# Minibinder replacements against a Streptomyces WXG100 protein

The target was a Streptomyces protein of the WXG100 family, associated with type VII secretion. The sequence used may represent just one domain.

Target sequence: MAHTIDELVELQRAADAAQAELQRVQKAFGRPTEGRWAAEQHTEWETAFRAWSDLSRQVQLAITEHAESEGTSRGELEAEVQRRARQPEQDGPGGE

The site was a mostly helical surface with an adjoining loop, where aromatic side chains lay among charged and polar ones. An 87-residue minibinder faced it with two helices.

Starting binder: SEPEQAKETLERMIRLQIRHAKDYAGDPDLAQKDLDQFYKAVENFVDALSDEDRERFKAGFRDAKRAVKGGASLEEALADLLRKFLQ

This is the structural model for those sequences.
Amino acid sequence: MAHTIDELVELQRAADAAQAELQRVQKAFGRPTEGRWAAEQHTEWETAFRAWSDLSRQVQLAITEHAESEGTSRGELEAEVQRRARQPEQDGPGGE
Amino acid sequence: SEPEQAKETLERMIRLQIRHAKDYAGDPDLAQKDLDQFYKAVENFVDALSDEDRERFKAGFRDAKRAVKGGASLEEALADLLRKFLQ
Repeated sequence: MAHTIDELVELQRAADAAQAELQRVQKAFGRPTEGRWAAEQHTEWETAFRAWSDLSRQVQLAITEHAESEGTSRGELEAEVQRRARQPEQDGPGGE
Repeated sequence: SEPEQAKETLERMIRLQIRHAKDYAGDPDLAQKDLDQFYKAVENFVDALSDEDRERFKAGFRDAKRAVKGGASLEEALADLLRKFLQ
């Protein structure tokens, strides 16, 4: 069975968080053009990349499966999932 | 040196993407998306390459995108990119 829309949004949020972590790690270590990275910095960046790549793959496959099961446009579903994932998480009315 | 480090990092990341490509069901649109996301994630290392290696990577990457659009598997397209990049 395909993931629910809420589950797709959760997966997308996890992928977005992994992407943000990859960007933060890159910013914290400076651009590779500006100096030599230490082995530990490369390892940390590669770990973040691996996590992002795995999550990105998972969410993309789940979106495809959901669109197929519903007979709907994959492109429209993906856009909606990404749009909702960019919204702050809410536990109920009045959340910030 | 920084260009050599960047090349080693890119080689490892291309190999990782080849492993992930084996899991795809031959969806050309998904493969294109994966390639675009990959490039964006590693572009700072692409920028750190020597001029020769950078142009080789970019040319090979364009070839990979065209190959996928033309029906090649993502795995084969990435393997070709790796081969061209390391040559």

All structures were computed, and every verdict on binding came from a prediction about the interface, not a measurement. Each candidate was made from, and compared with, the best design so far, called the reference.

## p.Glu2Gln/p.Asp27Asn

Binder Glu2, in the first helix, rested against target loop residues Gly35 and Arg36, while Asp27, in a binder loop, had no lasting contact. The predicted effect was positive, and this candidate became the reference. Gln2 hydrogen-bonded to the target's Pro32 backbone, and Asn27 grazed target Thr64. An amide can donate such a bond where a carboxylate cannot, but neither replacement could be credited alone.

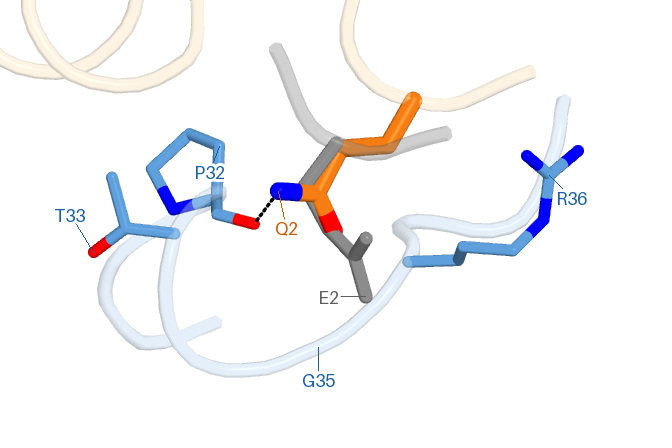
Close-up of p.Glu2Gln with target Pro32, Thr33, Gly35 and Arg36, showing the old side chain in gray, the new in orange and the target's residues in blue. Only one of the repeated predictions is pictured each time, with dashes for its possible hydrogen bonds; a bond that most other predictions lack is treated as absent in the text.

## p.Asn44Val

Asn44, in the binder's second helix, lay against target Pro32. Valine had a positive predicted effect and was carried forward. It kept that contact and reached target Gln26, while binder Gln2 gained a hydrogen bond to the target's Arg36 backbone. A nonpolar side chain probably suited the proline ring better.

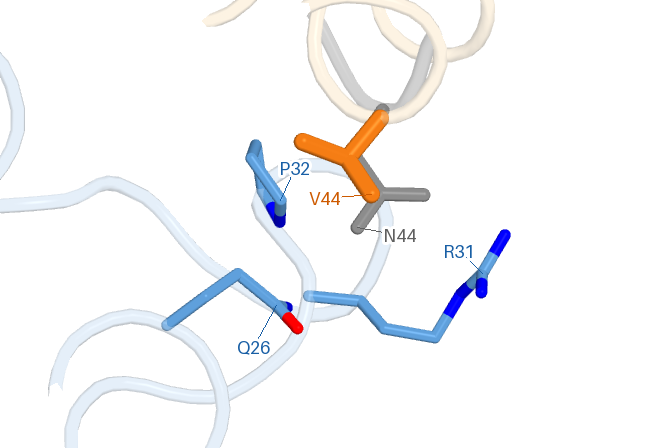
p.Asn44Val beside target Gln26, Arg31 and Pro32.

## p.Thr9Asn

In the first helix, binder Thr9 hydrogen-bonded to target His42 and nestled against Trp45 and Glu46. The predicted effect of asparagine was negative. Asn9 kept the hydrogen bond but lost the packing, suggesting that threonine's branched shape and methyl group mattered too.

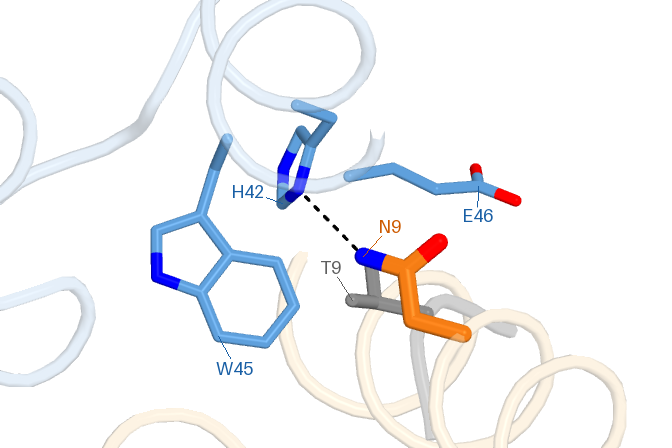
p.Thr9Asn with target His42, Trp45 and Glu46.

## p.Gln5Ile

Binder Gln5, a turn earlier, leaned on target His42. This replacement came out negative in the prediction. Ile5 still touched His42, but hydrogen bonds from binder Gln2 and Thr9 to the target's Arg36 backbone and His42, respectively, disappeared. A nonpolar side chain may have unsettled this polar cluster.

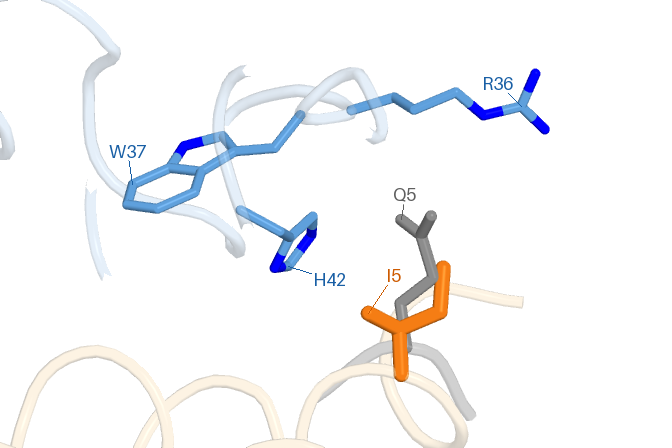
p.Gln5Ile near target Arg36, Trp37 and His42.

## p.Ala48Gly

Ala48, in the binder's second helix, sat against target Pro32. Removing its methyl group had a negative predicted effect. Gly48 only brushed target Thr33, and glycine's flexibility may also have loosened the helix.

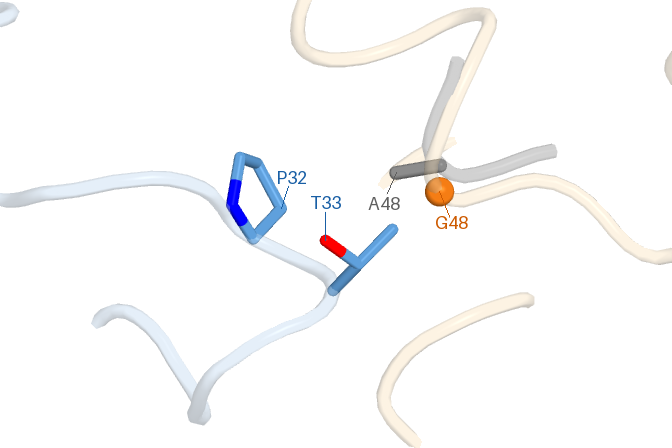
p.Ala48Gly facing target Pro32 and Thr33.

## p.Leu30Ser

At the other end of that helix, binder Leu30 contacted target Gln60. The predicted effect was strongly negative. Ser30 made no persistent contact, and binder Asp23 lost its packing and salt bridge with target Arg57. Leucine's bulk probably helped seat this end of the interface.

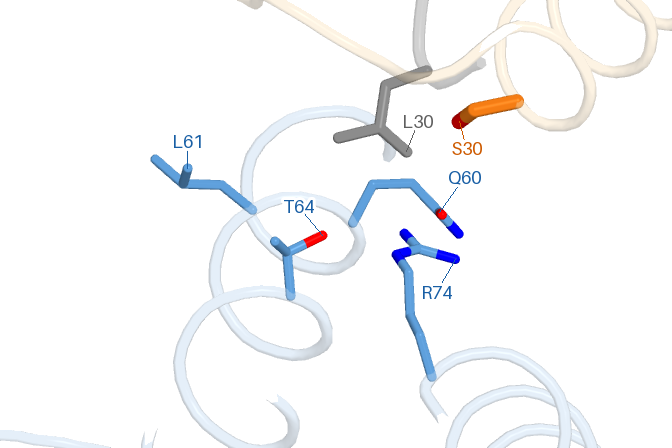
p.Leu30Ser with target Gln60, Leu61, Thr64 and Arg74.

## p.Gln2Glu/p.Gln5Leu

Binder Gln2 hydrogen-bonded to the target backbone at Pro32 and Arg36, and Gln5 touched target His42. Together, the replacements had a negative predicted effect. Glu2 held no stable contact, and Leu5 scarcely reached His42. Losing either amide could have been responsible.

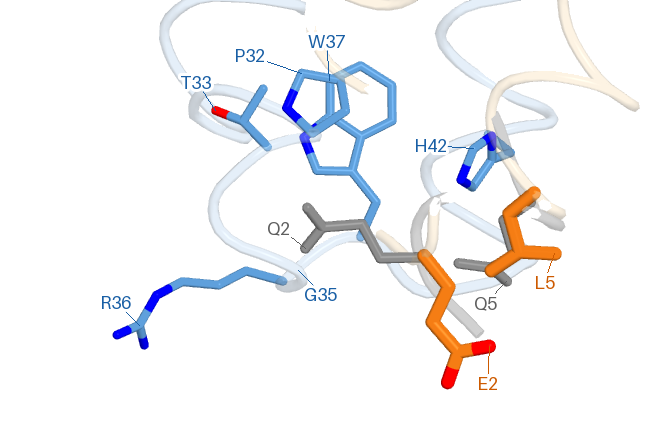
p.Gln2Glu/p.Gln5Leu with target Pro32, Thr33, Gly35, Arg36, Trp37 and His42.

## p.Ala6Ser

Ala6, in the binder's first helix, had no consistent target partner. With serine the predicted effect was positive, making this the new reference. Ser6 only skimmed target Pro32 and His42. Binder Gln2, however, traded its earlier backbone bonds for one to target Trp37 and packed against Pro32 and Arg36, so the benefit may have been indirect.

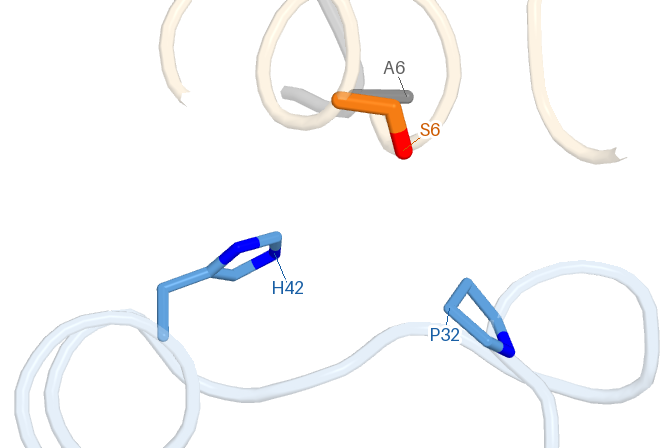
p.Ala6Ser beside target Pro32 and His42.

## p.Ala41Gln

In the second helix, binder Ala41 lay against target Phe49 and Trp52. The predicted effect was about neutral, and alanine stayed. Gln41 kept both contacts, reached target Leu22 and hydrogen-bonded to target Gln23. The added contacts did not explain the unchanged outcome.

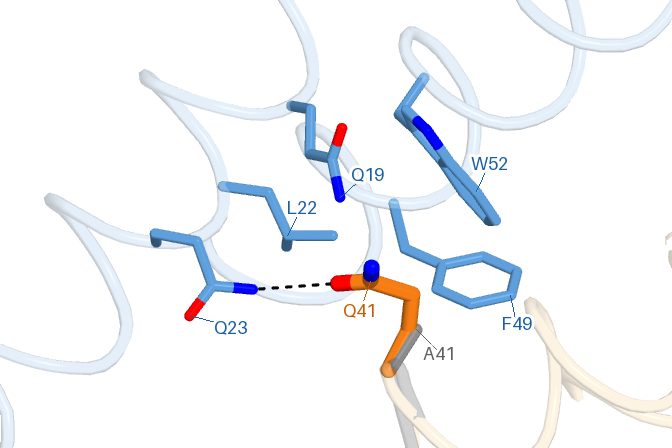
p.Ala41Gln among target Gln19, Leu22, Gln23, Phe49 and Trp52.

## p.Lys33Ile

Binder Lys33, also in the second helix, formed a salt bridge with target Glu78. For isoleucine, the predicted effect was negative. Shorter and uncharged, Ile33 hardly met Glu78, and the lost charge pair was the likely cost.

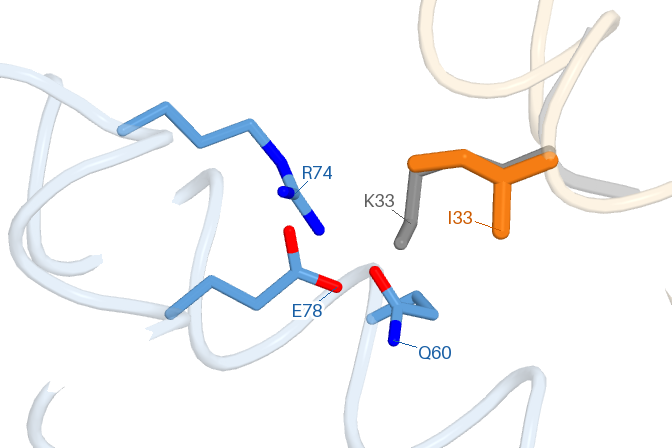
p.Lys33Ile with target Gln60, Arg74 and Glu78.

## p.Phe45Val

From the second helix, binder Phe45 packed among target Pro32, Trp37, His42 and Trp45. A negative predicted effect followed its replacement. Val45 retained only Trp45, apparently being too small to span this cluster of rings.

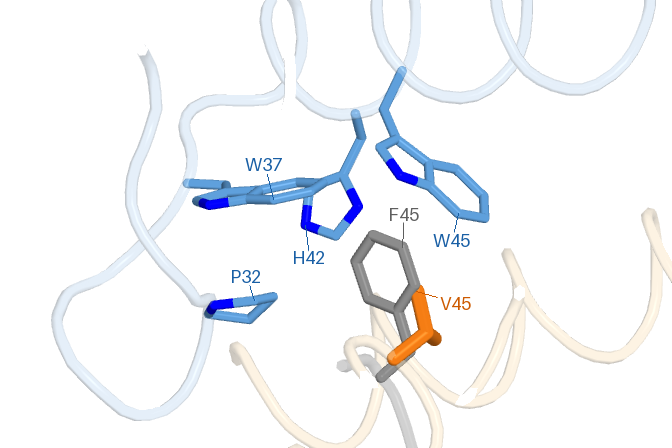
p.Phe45Val among target Pro32, Trp37, His42 and Trp45.

## p.Val42Lys

Binder Val42, a turn earlier, made only glancing contact with target Trp45 and Phe49. Lysine's predicted effect was large and negative. Lys42 found no regular partner, and binder Thr9 and Met13 lost packing against target Trp45 and Glu46, respectively. A long, charged side chain near the aromatic patch may have disturbed how the helices sat.

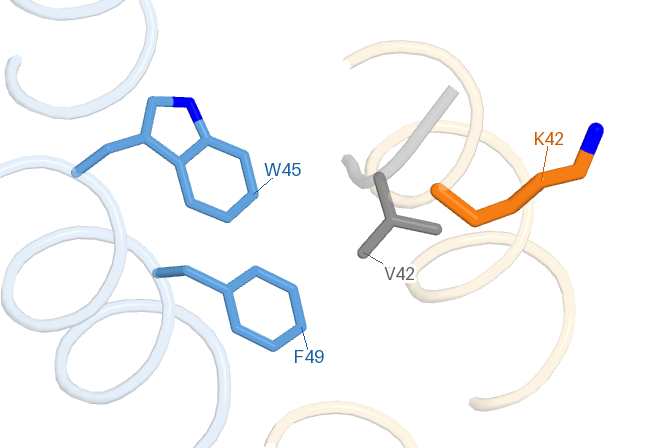
p.Val42Lys near target Trp45 and Phe49.

## p.Ala48Pro

Binder Ala48 now rested on both Pro32 and Thr33 of the target loop. The predicted effect of proline was negative. Pro48 kept both contacts, so the cause may have been backbone strain: proline lacks the amide hydrogen that a helix uses.

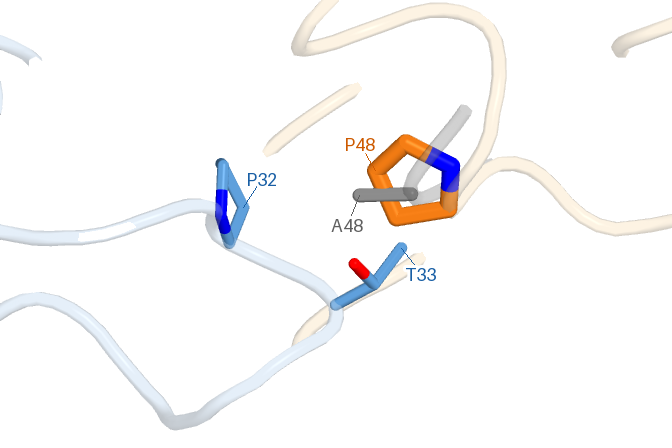
p.Ala48Pro facing target Pro32 and Thr33.

## p.Gln2Leu

Binder Gln2 packed against target Pro32 and Arg36 and hydrogen-bonded to His42 and the Trp37 backbone. Leucine had a strongly negative predicted effect. Unable to make those bonds, Leu2 merely brushed the target loop. Like the glutamate candidates, it pointed to a preference for a neutral amide.

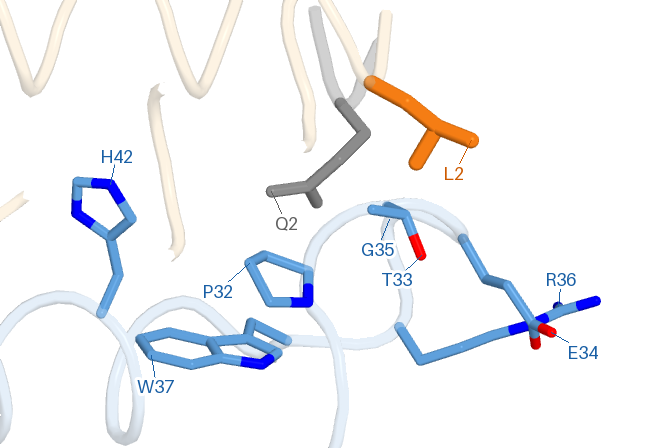
p.Gln2Leu with target Pro32, Thr33, Glu34, Gly35, Arg36, Trp37 and His42.

## p.Arg12Lys

Arg12, in the binder's first helix, made a salt bridge with target Glu46. The predicted effect was essentially nil, and the reference kept arginine. Lys12 preserved the bridge, suggesting that either positive side chain could serve.

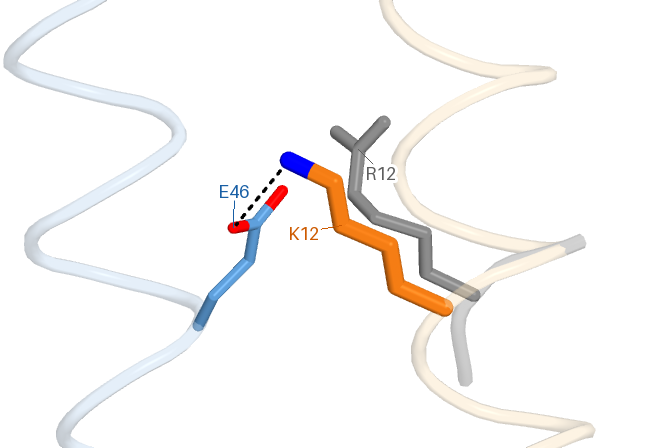
p.Arg12Lys opposite target Glu46.

## p.Leu16Ala/p.Phe45Val

Binder Leu16, in the first helix, covered target Phe49 and Arg50, while Phe45 met target Pro32, Trp37, His42 and Trp45. The pair's predicted effect was strongly negative. Ala16 only grazed Arg50, and Val45 again kept just Trp45. Since p.Phe45Val alone had cost less, losing leucine's packing probably added to the penalty.

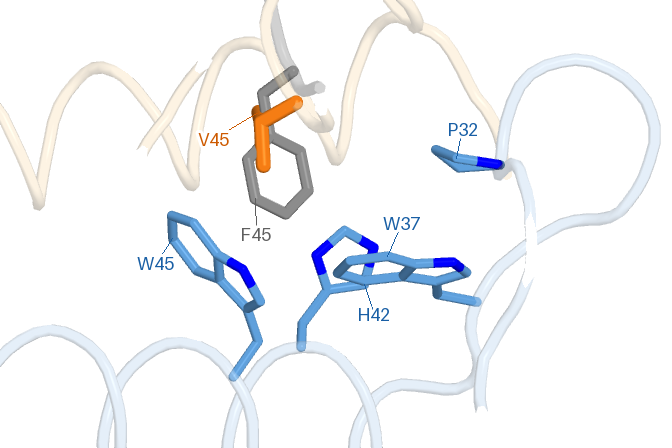
The p.Phe45Val replacement with target Pro32, Trp37, His42 and Trp45.

## p.Arg12Trp

Binder Arg12 was still paired with target Glu46. Tryptophan produced a large negative predicted effect. Trp12 packed against target Glu46, Phe49 and Arg50, but the salt bridge vanished, and binder Gln2 lost its hydrogen bonds to the target. Given lysine's result, charge seemed more valuable here than contact area.

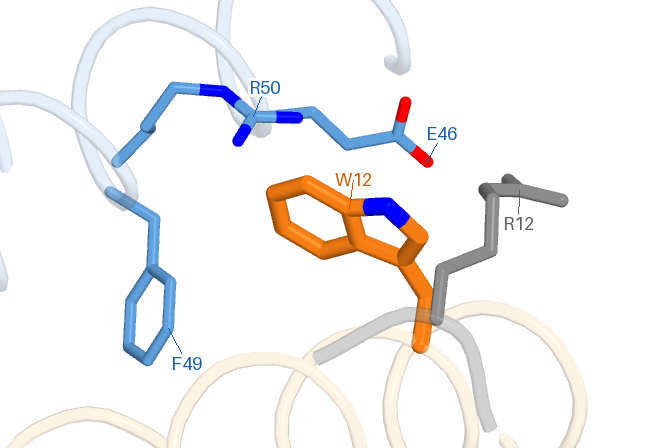
p.Arg12Trp with target Glu46, Phe49 and Arg50.

## p.Met13Tyr

Binder Met13, in the first helix, fitted against target Trp45, Glu46 and Phe49. The predicted effect of tyrosine was strongly negative. Tyr13 hydrogen-bonded to the target's His42 backbone but lost Phe49, and binder Gln2 lost its bonds to target Trp37 and His42. The rigid ring may have shifted the helix where flexible methionine had fitted.

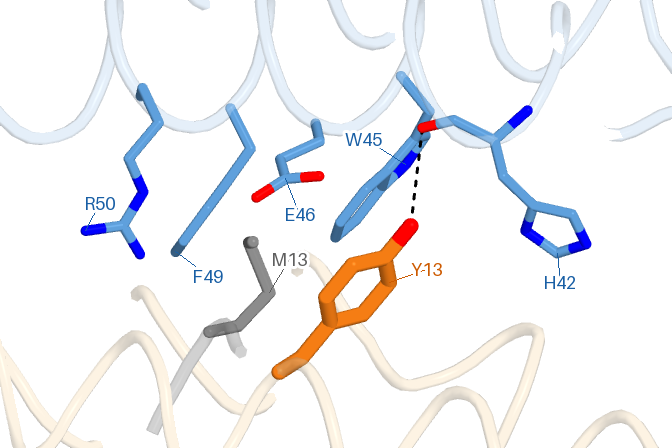
p.Met13Tyr among target His42, Trp45, Glu46, Phe49 and Arg50.

## p.Thr9Glu

By now, binder Thr9 hydrogen-bonded to target His42 and Glu46 and packed against Trp45 and Glu46. With glutamate, the predicted effect was large and negative. Glu9 bonded to and lay against His42, but placed a negative charge near Glu46. Like asparagine, it lost threonine's packing, and repulsion probably deepened the penalty.

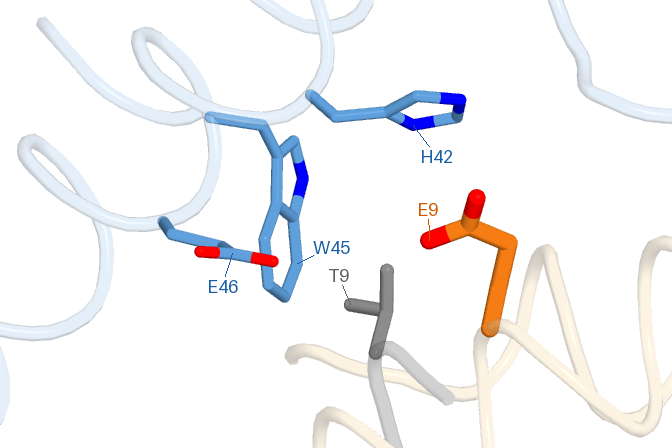
p.Thr9Glu with target His42, Trp45 and Glu46.

## The final reference and the target's preferences

The best design carried p.Glu2Gln/p.Ala6Ser/p.Asp27Asn/p.Asn44Val. Its predicted effect relative to the start was strongly positive, and its interface was modelled with confidence.

Final binder: SQPEQSKETLERMIRLQIRHAKDYAGNPDLAQKDLDQFYKAVEVFVDALSDEDRERFKAGFRDAKRAVKGGASLEEALADLLRKFLQ

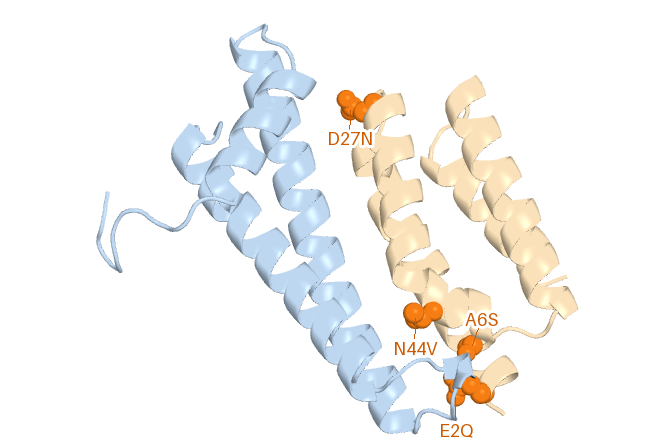
The whole final complex, with the target in pale blue, the binder in pale orange and side chains that differ from the start as orange spheres.

Around the target's loop and His42, the predictions favored polar binder residues: Gln2, Gln5, Ser6 and compact Thr9. Against target Pro32 they favored nonpolar Val44 and Ala48. The aromatic patch, including target Trp45 and Phe49, was best served by binder Phe45, flexible Met13 and probably Leu16, with nonpolar Val42 alongside. Binder Leu30 against target Gln60 appeared to hold the far end. Positive charges were favored opposite the target's glutamates, with binder Arg12 or Lys12 facing Glu46 and Lys33 facing Glu78.

The predictions disfavored shrinking the large hydrophobic side chains, placing an acid near target Glu46, and giving the binder lysine at 42, glycine or proline at 48, or aromatic rings at 12 or 13. Extra contacts alone, as with binder Gln41, brought no predicted gain.